Designing a minibinder against a VapC family toxin

The target is a VapC family toxin from a type II toxin-antitoxin system.

Target sequence: MGEIEVRILATLRKYHFVGVDTMGFIYHFEKNENYQPFTTVLFDSIESGAIKAVTSIITLLEVLVRPKKERNKHLVEEYKFLLQTFPNLEMVSLDEKTADIASSLRAEYNIKTGDAFQVASSILAGAKAFVTNEPSLKRIDRLDIIIMKEVLGI

Starting binder: MREKIRKFMERARSFQEAHVEHIEEMIREGASDEELFRQHKHYADIMLRHLEGFLRELEEELRRQQQ

Predicted starting complex, target first:
């Protein structure tokens, strides 16, 4: 295990339950070279049960956009299966409670609607941290924010 | 328990149907044995990992119910 993977694991071990932003899944599914060291450790940890994860149904929306634009029906079904059956991952729907919390986050921190729903879903589910690559979310003080590029040093 | 198993089986069936369709398309298009193996292996690896993970989740749930 390399030095960067040890650092990533040490960061994740602080938490037993994390929220994961859409970009975490996109980087993982598309095998983004810059973020794959982080997403590999993250998703291996979720799959094994070392940590549990939650994400918003918005993640499903977003990961399917590119495959649908490309008319890649096989990849659409693959991504659906991956998200719907990923071990120890909960994908939560949006409801009135989520919208109420999301509106408070938008009012207080001026964040985008999609980000607000992702963070709200994590808060409602009881996640201890939120994994993202959006630095502006660090000002949120309702839970710990893990910025992937900061952990990676890029 | 019952609903989790039903949902997993439904999702697995849909994935397998897509798997079959994709492999048949590749055969019709003249894919090599190596290409067919690689694609089949990709689908099989996903199913194996997620089946194993699902079984672990169910075992944990059963254990909690017995306490």
């Amino acid at each position: 295990m390399g030095e960067i993977e040890v650092r990533i694991l040490a960061t994740l071990r602080k938490y037993h339950f994390v929220g994961v932003d859409t970009m975490g899944f996109i980087y993982h599914f598309e095998k983004n070279e810059n973020y794959q060291p982080f997403t590999t450790v993250l998703f291996d940890s979720i799959e094994s049960g070392a940590i549990k994860a939650v994400t918003s149904i918005i993640t499903l929306l977003e990961v399917l956009v590119r495959p649908k634009k490309e008319r890649n029906k096989h990849l659409v079904e693959e991504y659906k299966f991956l998200l719907q059956t990923f071990p120890n991952l909960e994908m939560v729907s949006l409801d009135e409670k989520t919208a109420d919390i999301a509106s408070s986050l938008r009012a207080e921190y001026n964040i985008k609607t999609g980000d607000a729903f992702q963070v709200a879903s994590s808060i409602l589910a009881g996640a201890k941290a939120f994994v993202t690559n959006e630095p502006s979310l660090k000002r949120i003080d309702r839970l710990d924010i893990i910025i992937m590029k900061e952990v990676l040093g890029i | 328990m019952r609903e989790k198993i039903r949902k997993f089986m439904e999702r697995a069936r849909s994935f397998q149907e897509a798997h079959v369709e994709h492999i048949e398309e590749m055969i019709r298009e003249g894919a090599s044995d190596e290409e067919l193996f690689r694609q089949h292996k990709h689908y099989a690896d996903i199913m194996l990992r997620h089946l194993e993970g699902f079984l672990r989740e169910l075992e944990e749930e059963l254990r909690r119910q017995q306490q």

All structures here are predicted, and every outcome comes from comparing computed interface scores rather than from measurement.

The first round makes the swap R11→I in the binder's first helix, and the calculation disfavors it relative to the starting design. Arginine rests against the target's F81, Q84 and T85 and hydrogen bonds to the backbone of Q84. Isoleucine keeps those neighbors but loses the bond, though that alone need not be the cause. Its branched, greasy side chain may be a poor match for this partly polar spot.

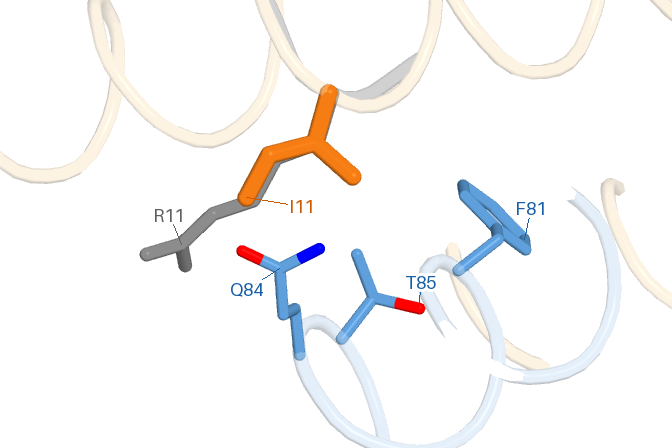
R11→I, with the old side chain in gray, the new one in orange and the target's F81, Q84 and T85 in blue. The close-ups each come from a single predicted structure, whose polar contacts are dashed; the text goes by what most predictions agree on, which may be fewer bonds.

Next comes R49→P in the second helix, which is inferior by the score. Arginine forms a salt bridge with the target's E47, whereas proline only grazes E47 and P87. Proline also lacks the backbone NH that a helix uses for hydrogen bonding, so both the lost charge pair and helix strain could contribute.

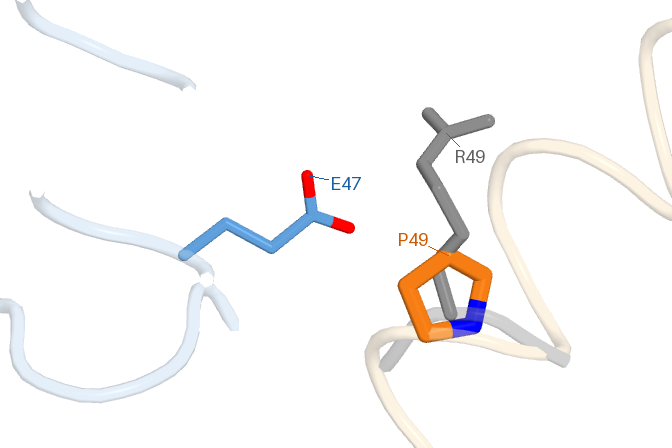
R49→P beside the target's E47.

Round three tries R11→E, and the calculation disfavors it. Glutamate still lies against the target's F81, Q84 and T85, but cannot donate a hydrogen bond to the Q84 backbone. It also brings negative charge toward a target helix that already carries E77 and E78, a plausible added cost.

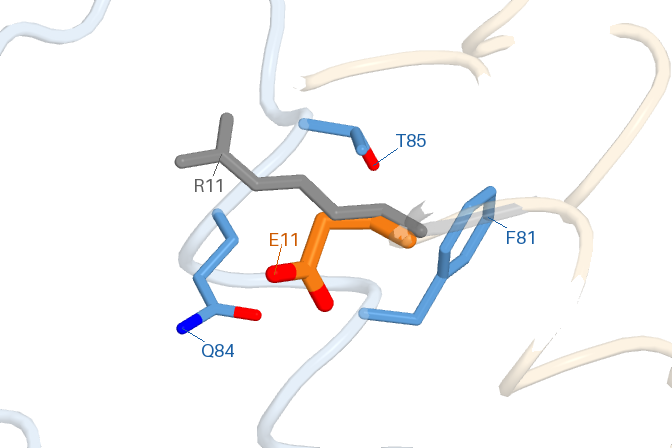
R11→E with the target's F81, Q84 and T85.

The swap E25→M, in the first helix, leaves the score about level. Glutamate's hydrogen bond to the target's H74 gives way to a glancing touch from methionine, which suggests that this bond is worth little. The starting design remains the current lead.

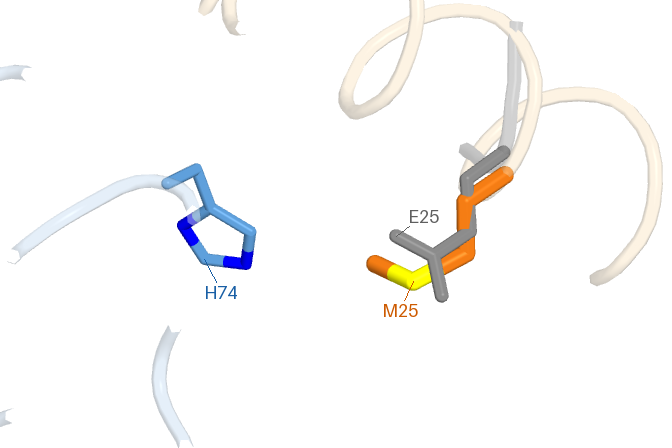
E25→M next to the target's H74.

In the second helix, H50→Q also comes out roughly even. Histidine sits among the target's L82, T85, F86 and P87, where a helix runs into a loop, and hydrogen bonds to both the side chain and backbone of T85. Glutamine leans toward F81 and L82, bonding to T85 and the L82 backbone, while binder R49 gains a salt bridge to target D44. One polar arrangement seems to substitute for another.

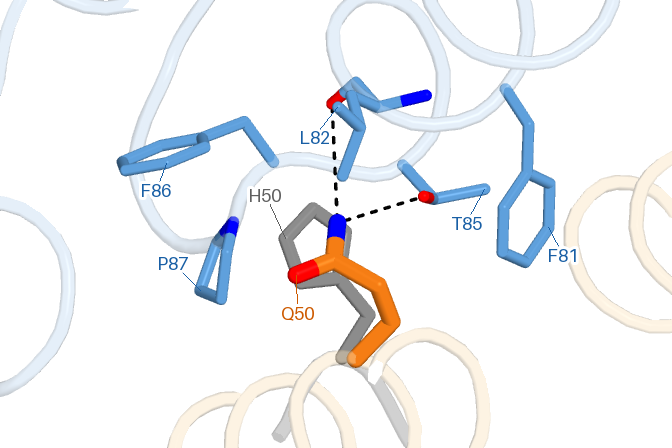
H50→Q among the target's F81, L82, T85, F86 and P87.

Round six makes A12→E in the first helix, and it is strongly disfavored by the calculation. Alanine only brushes the target's F81, and with glutamate the binder can no longer be placed reliably, so there are no new contacts to read. A larger, charged group may simply not fit so near that aromatic ring.

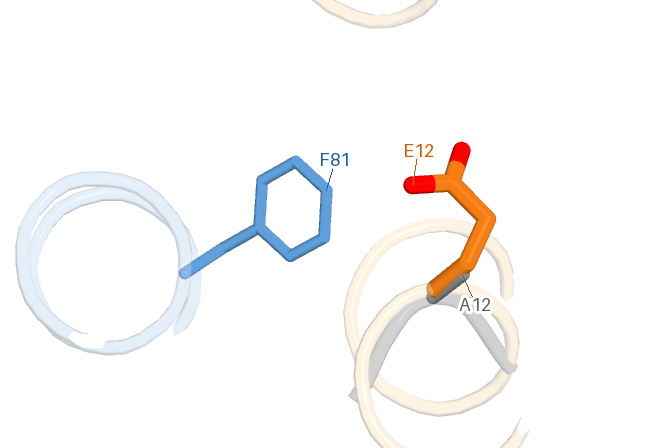
A12→E near the target's F81, with the variant laid onto the earlier design's pose.

Pairing E25→Q with H50→T makes little difference to the score. Q25 has no lasting contact with the target, although binder H22 now hydrogen bonds to target H74. T50 touches only the target's F81, giving up histidine's bonds to T85 and its reach into the loop. Those bonds appear dispensable, at least in this combination.

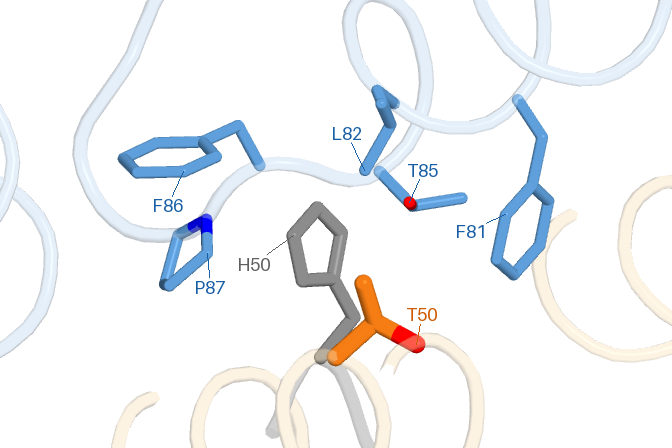
H50→T with the target's F81, L82, T85, F86 and P87.

Round eight combines R11→E with E21→R, both in the first helix, and the result is inferior by the score. E11 again lacks the bond to the target's Q84 backbone. Binder E21 has a salt bridge to target K73 and rests on H74, while arginine, with the same charge as that lysine, finds no stable partner. Since R11→E is disfavored alone, the cost of E21→R is unclear.

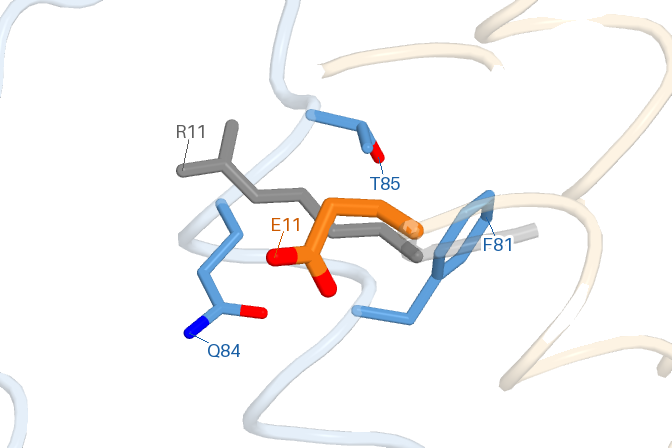
R11→E, from the paired swap, against the target's F81, Q84 and T85.

With R11→Q, the calculation has no real preference. Glutamine stays against the target's Q84 and T85 but loses F81 and the backbone bond. Losing that bond therefore cannot by itself explain the earlier results at binder position 11. More likely, the site accepts a neutral, flexible side chain more readily than a negative or β-branched one.

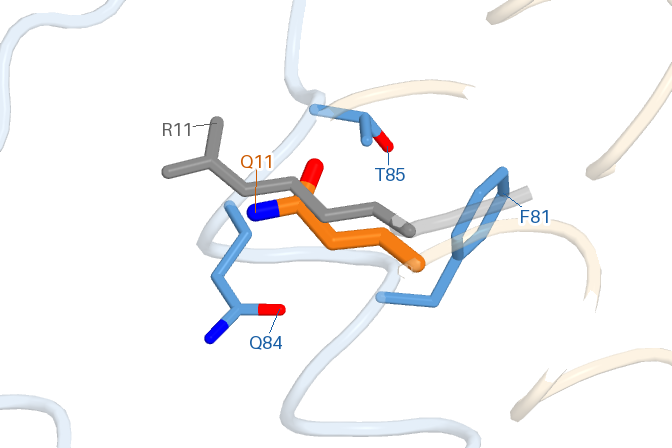
R11→Q alongside the target's F81, Q84 and T85.

Round ten makes H22→Y in the first helix. It is favored by the calculation and becomes the current lead. Both rings lie against the target's H74, so the contacts do not really explain the gain, though tyrosine's larger ring may cover H74 better. Binder H50 also picks up target F81, but that happens in several rounds that bring no benefit.

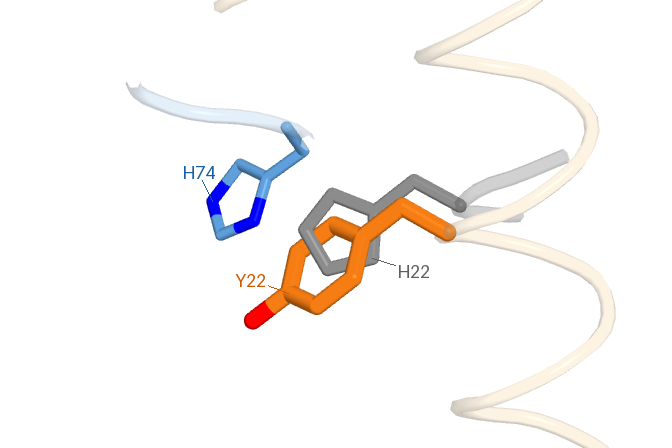
H22→Y against the target's H74.

On this new background, H50→D is far inferior by the score. Aspartate keeps a hydrogen bond to the target's T85 and touches F81, but loses L82, F86 and P87. Binder R11, R56 and E57 shed contacts too. Neutral glutamine and threonine also withdraw from the loop, yet roughly match histidine in their rounds, so the likely problem is a negative charge in a largely hydrophobic patch.

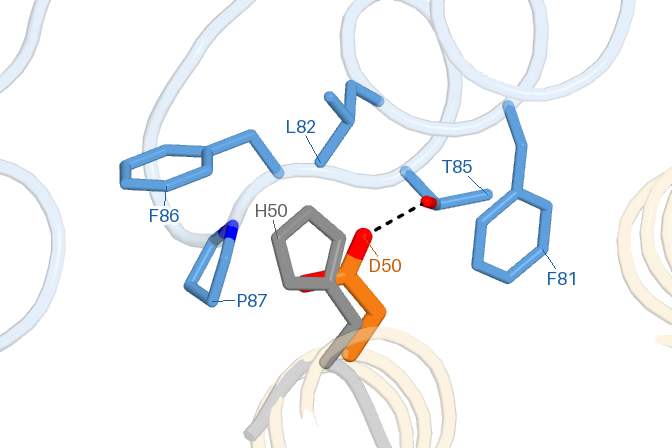
H50→D among the target's F81, L82, T85, F86 and P87.

Round twelve joins R11→A with E57→Q, late in the second helix, and the score is essentially unchanged. A11 touches the target's F81 and Q84 without the backbone bond. Binder E57 rests on target P87 and bonds to the N88 backbone, whereas Q57 only skims both. Neither original side chain looks essential, but the current lead keeps them.

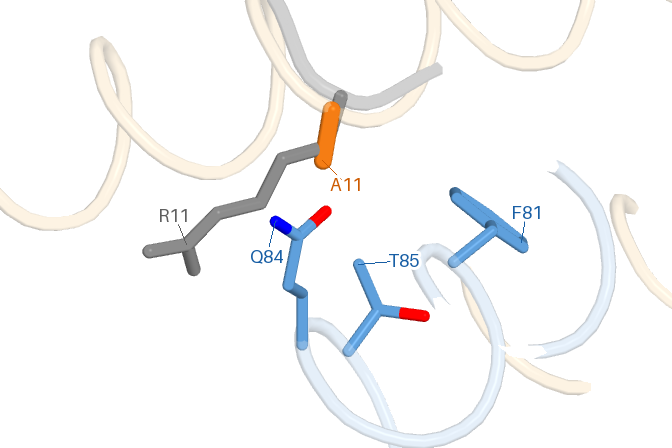
R11→A with the target's F81, Q84 and T85.

Next, F15→Y in the first helix arrives with E57→N. The pair is superior by the score, and both swaps join Y22 in the current lead. Tyrosine preserves phenylalanine's contacts with the target's E78 and F81 and adds a hydrogen bond to E78, a natural partner for its hydroxyl. N57 trades the contact with target P87 and the bond to the N88 backbone for a bond to the N88 side chain. Either swap, or both, could be responsible.

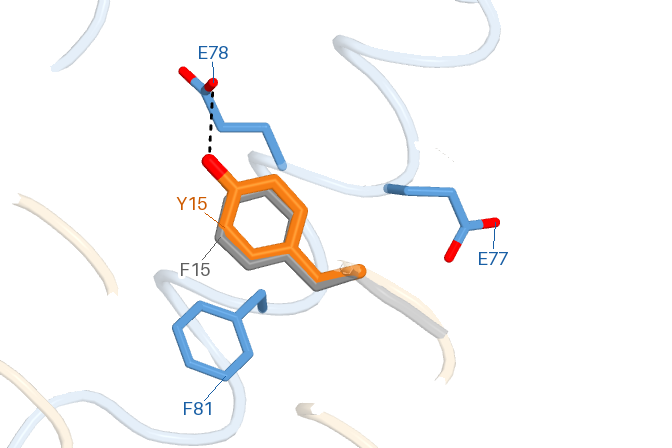
F15→Y beside the target's E77, E78 and F81.

Round fourteen tries H50→M, which the calculation favors, so it is carried into the current lead. Methionine gives up histidine's hydrogen bonds to the target's T85 but still nestles against F81, L82, T85, F86 and P87, and binder R11 regains its contact with F81. A flexible, nonpolar side chain probably suits this patch because it fills the space without burying polar atoms.

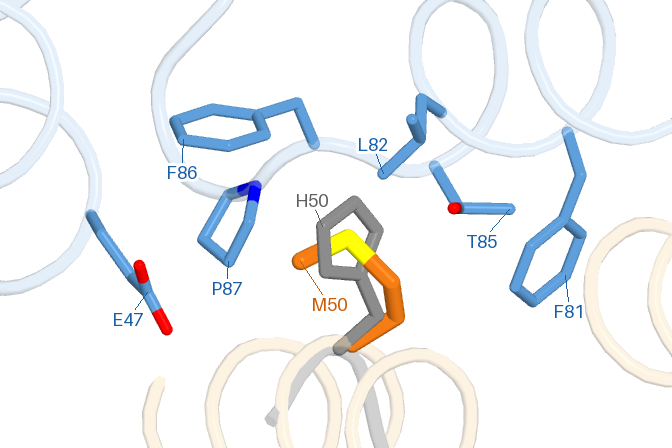
H50→M with the target's E47, F81, L82, T85, F86 and P87.

The swap Y22→P proves inferior by the score. Proline still touches the target's H74, as tyrosine does, so the contacts offer no explanation. Removing a broad ring and distorting the binder's first helix are both reasonable suspects.

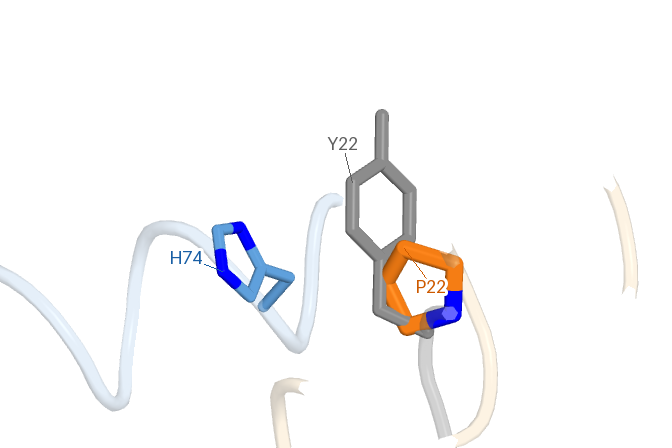
Y22→P next to the target's H74.

Round sixteen makes Y15→D and I46→F, one in each helix, and the calculation strongly disfavors the pair. In the current lead, Y15 lies on the target's E77, E78 and F81, and I46 on its E78, F81 and L82. The variant yields no trustworthy bound arrangement. Aspartate may be repelled by the glutamates, and phenylalanine may crowd the interface, but their effects cannot be separated.

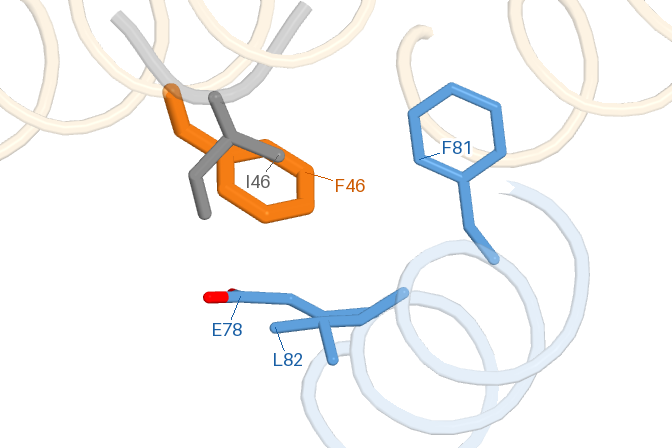
I46→F with the target's E78, F81 and L82.

Combining A18→G in the first helix with M50→T gives a design that is far inferior by the score. Glycine loses alanine's contact with the target's E77, scarcely reaches H74 and may loosen the helix. Threonine retains only F81 from the target patch that methionine covers. Its earlier tie was against histidine and with a different partner swap, so it may cost more here, but neither change is isolated.

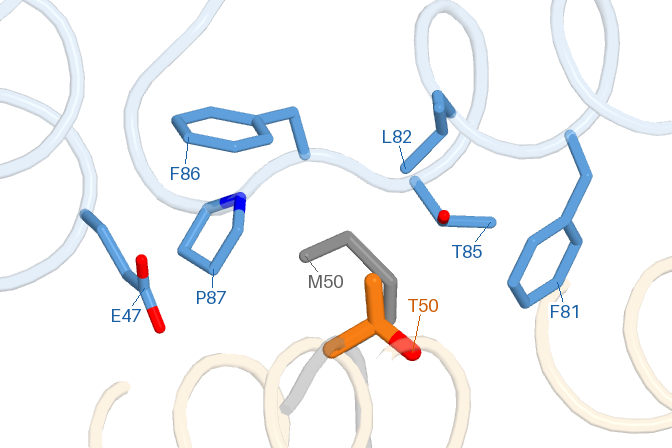
M50→T with the target's E47, F81, L82, T85, F86 and P87.

The best design overall is the one from round fourteen, carrying F15→Y, H22→Y, H50→M and E57→N. It is far superior to the start by the score, and its interface is predicted with confidence.

Final binder: MREKIRKFMERARSYQEAHVEYIEEMIREGASDEELFRQHKHYADIMLRMLEGFLRNLEEELRRQQQ

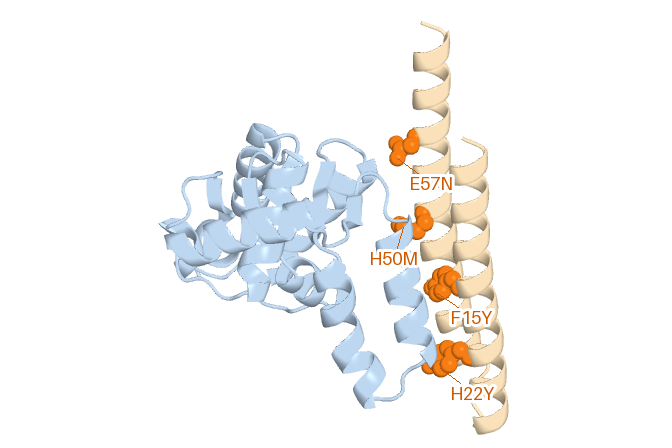
The final complex, with the target in pale blue, the binder in pale orange and the side chains that differ from the start as orange spheres.

The predictions favor a binder that covers the target's surface from F81 to P87 with mostly nonpolar side chains. Binder F8, I46, M47 and M50 do this, and methionine is the best of the residues tried at position 50. Along the target's H74, E77 and E78, the favored design uses aromatic rings: Y22 against H74, and Y15 across E77, E78 and F81, joining binder H42 in hydrogen bonding to E78. Toward the edge, it keeps a positive R49 opposite target E47 and a polar N57 by target N88, although Y15 and N57 are supported only as a pair.

Binder position 25 appears forgiving, and position 11 accepts arginine, glutamine and, in a paired swap, alanine, but fares worse with isoleucine. The predictions favor keeping alanine at 12 and argue against negative charge at 11, 12 and 50, and against proline at 22 and 49. With less certainty, because the swaps came in pairs, they also warn against aspartate at 15, phenylalanine at 46, glycine at 18 and trading M50 for threonine.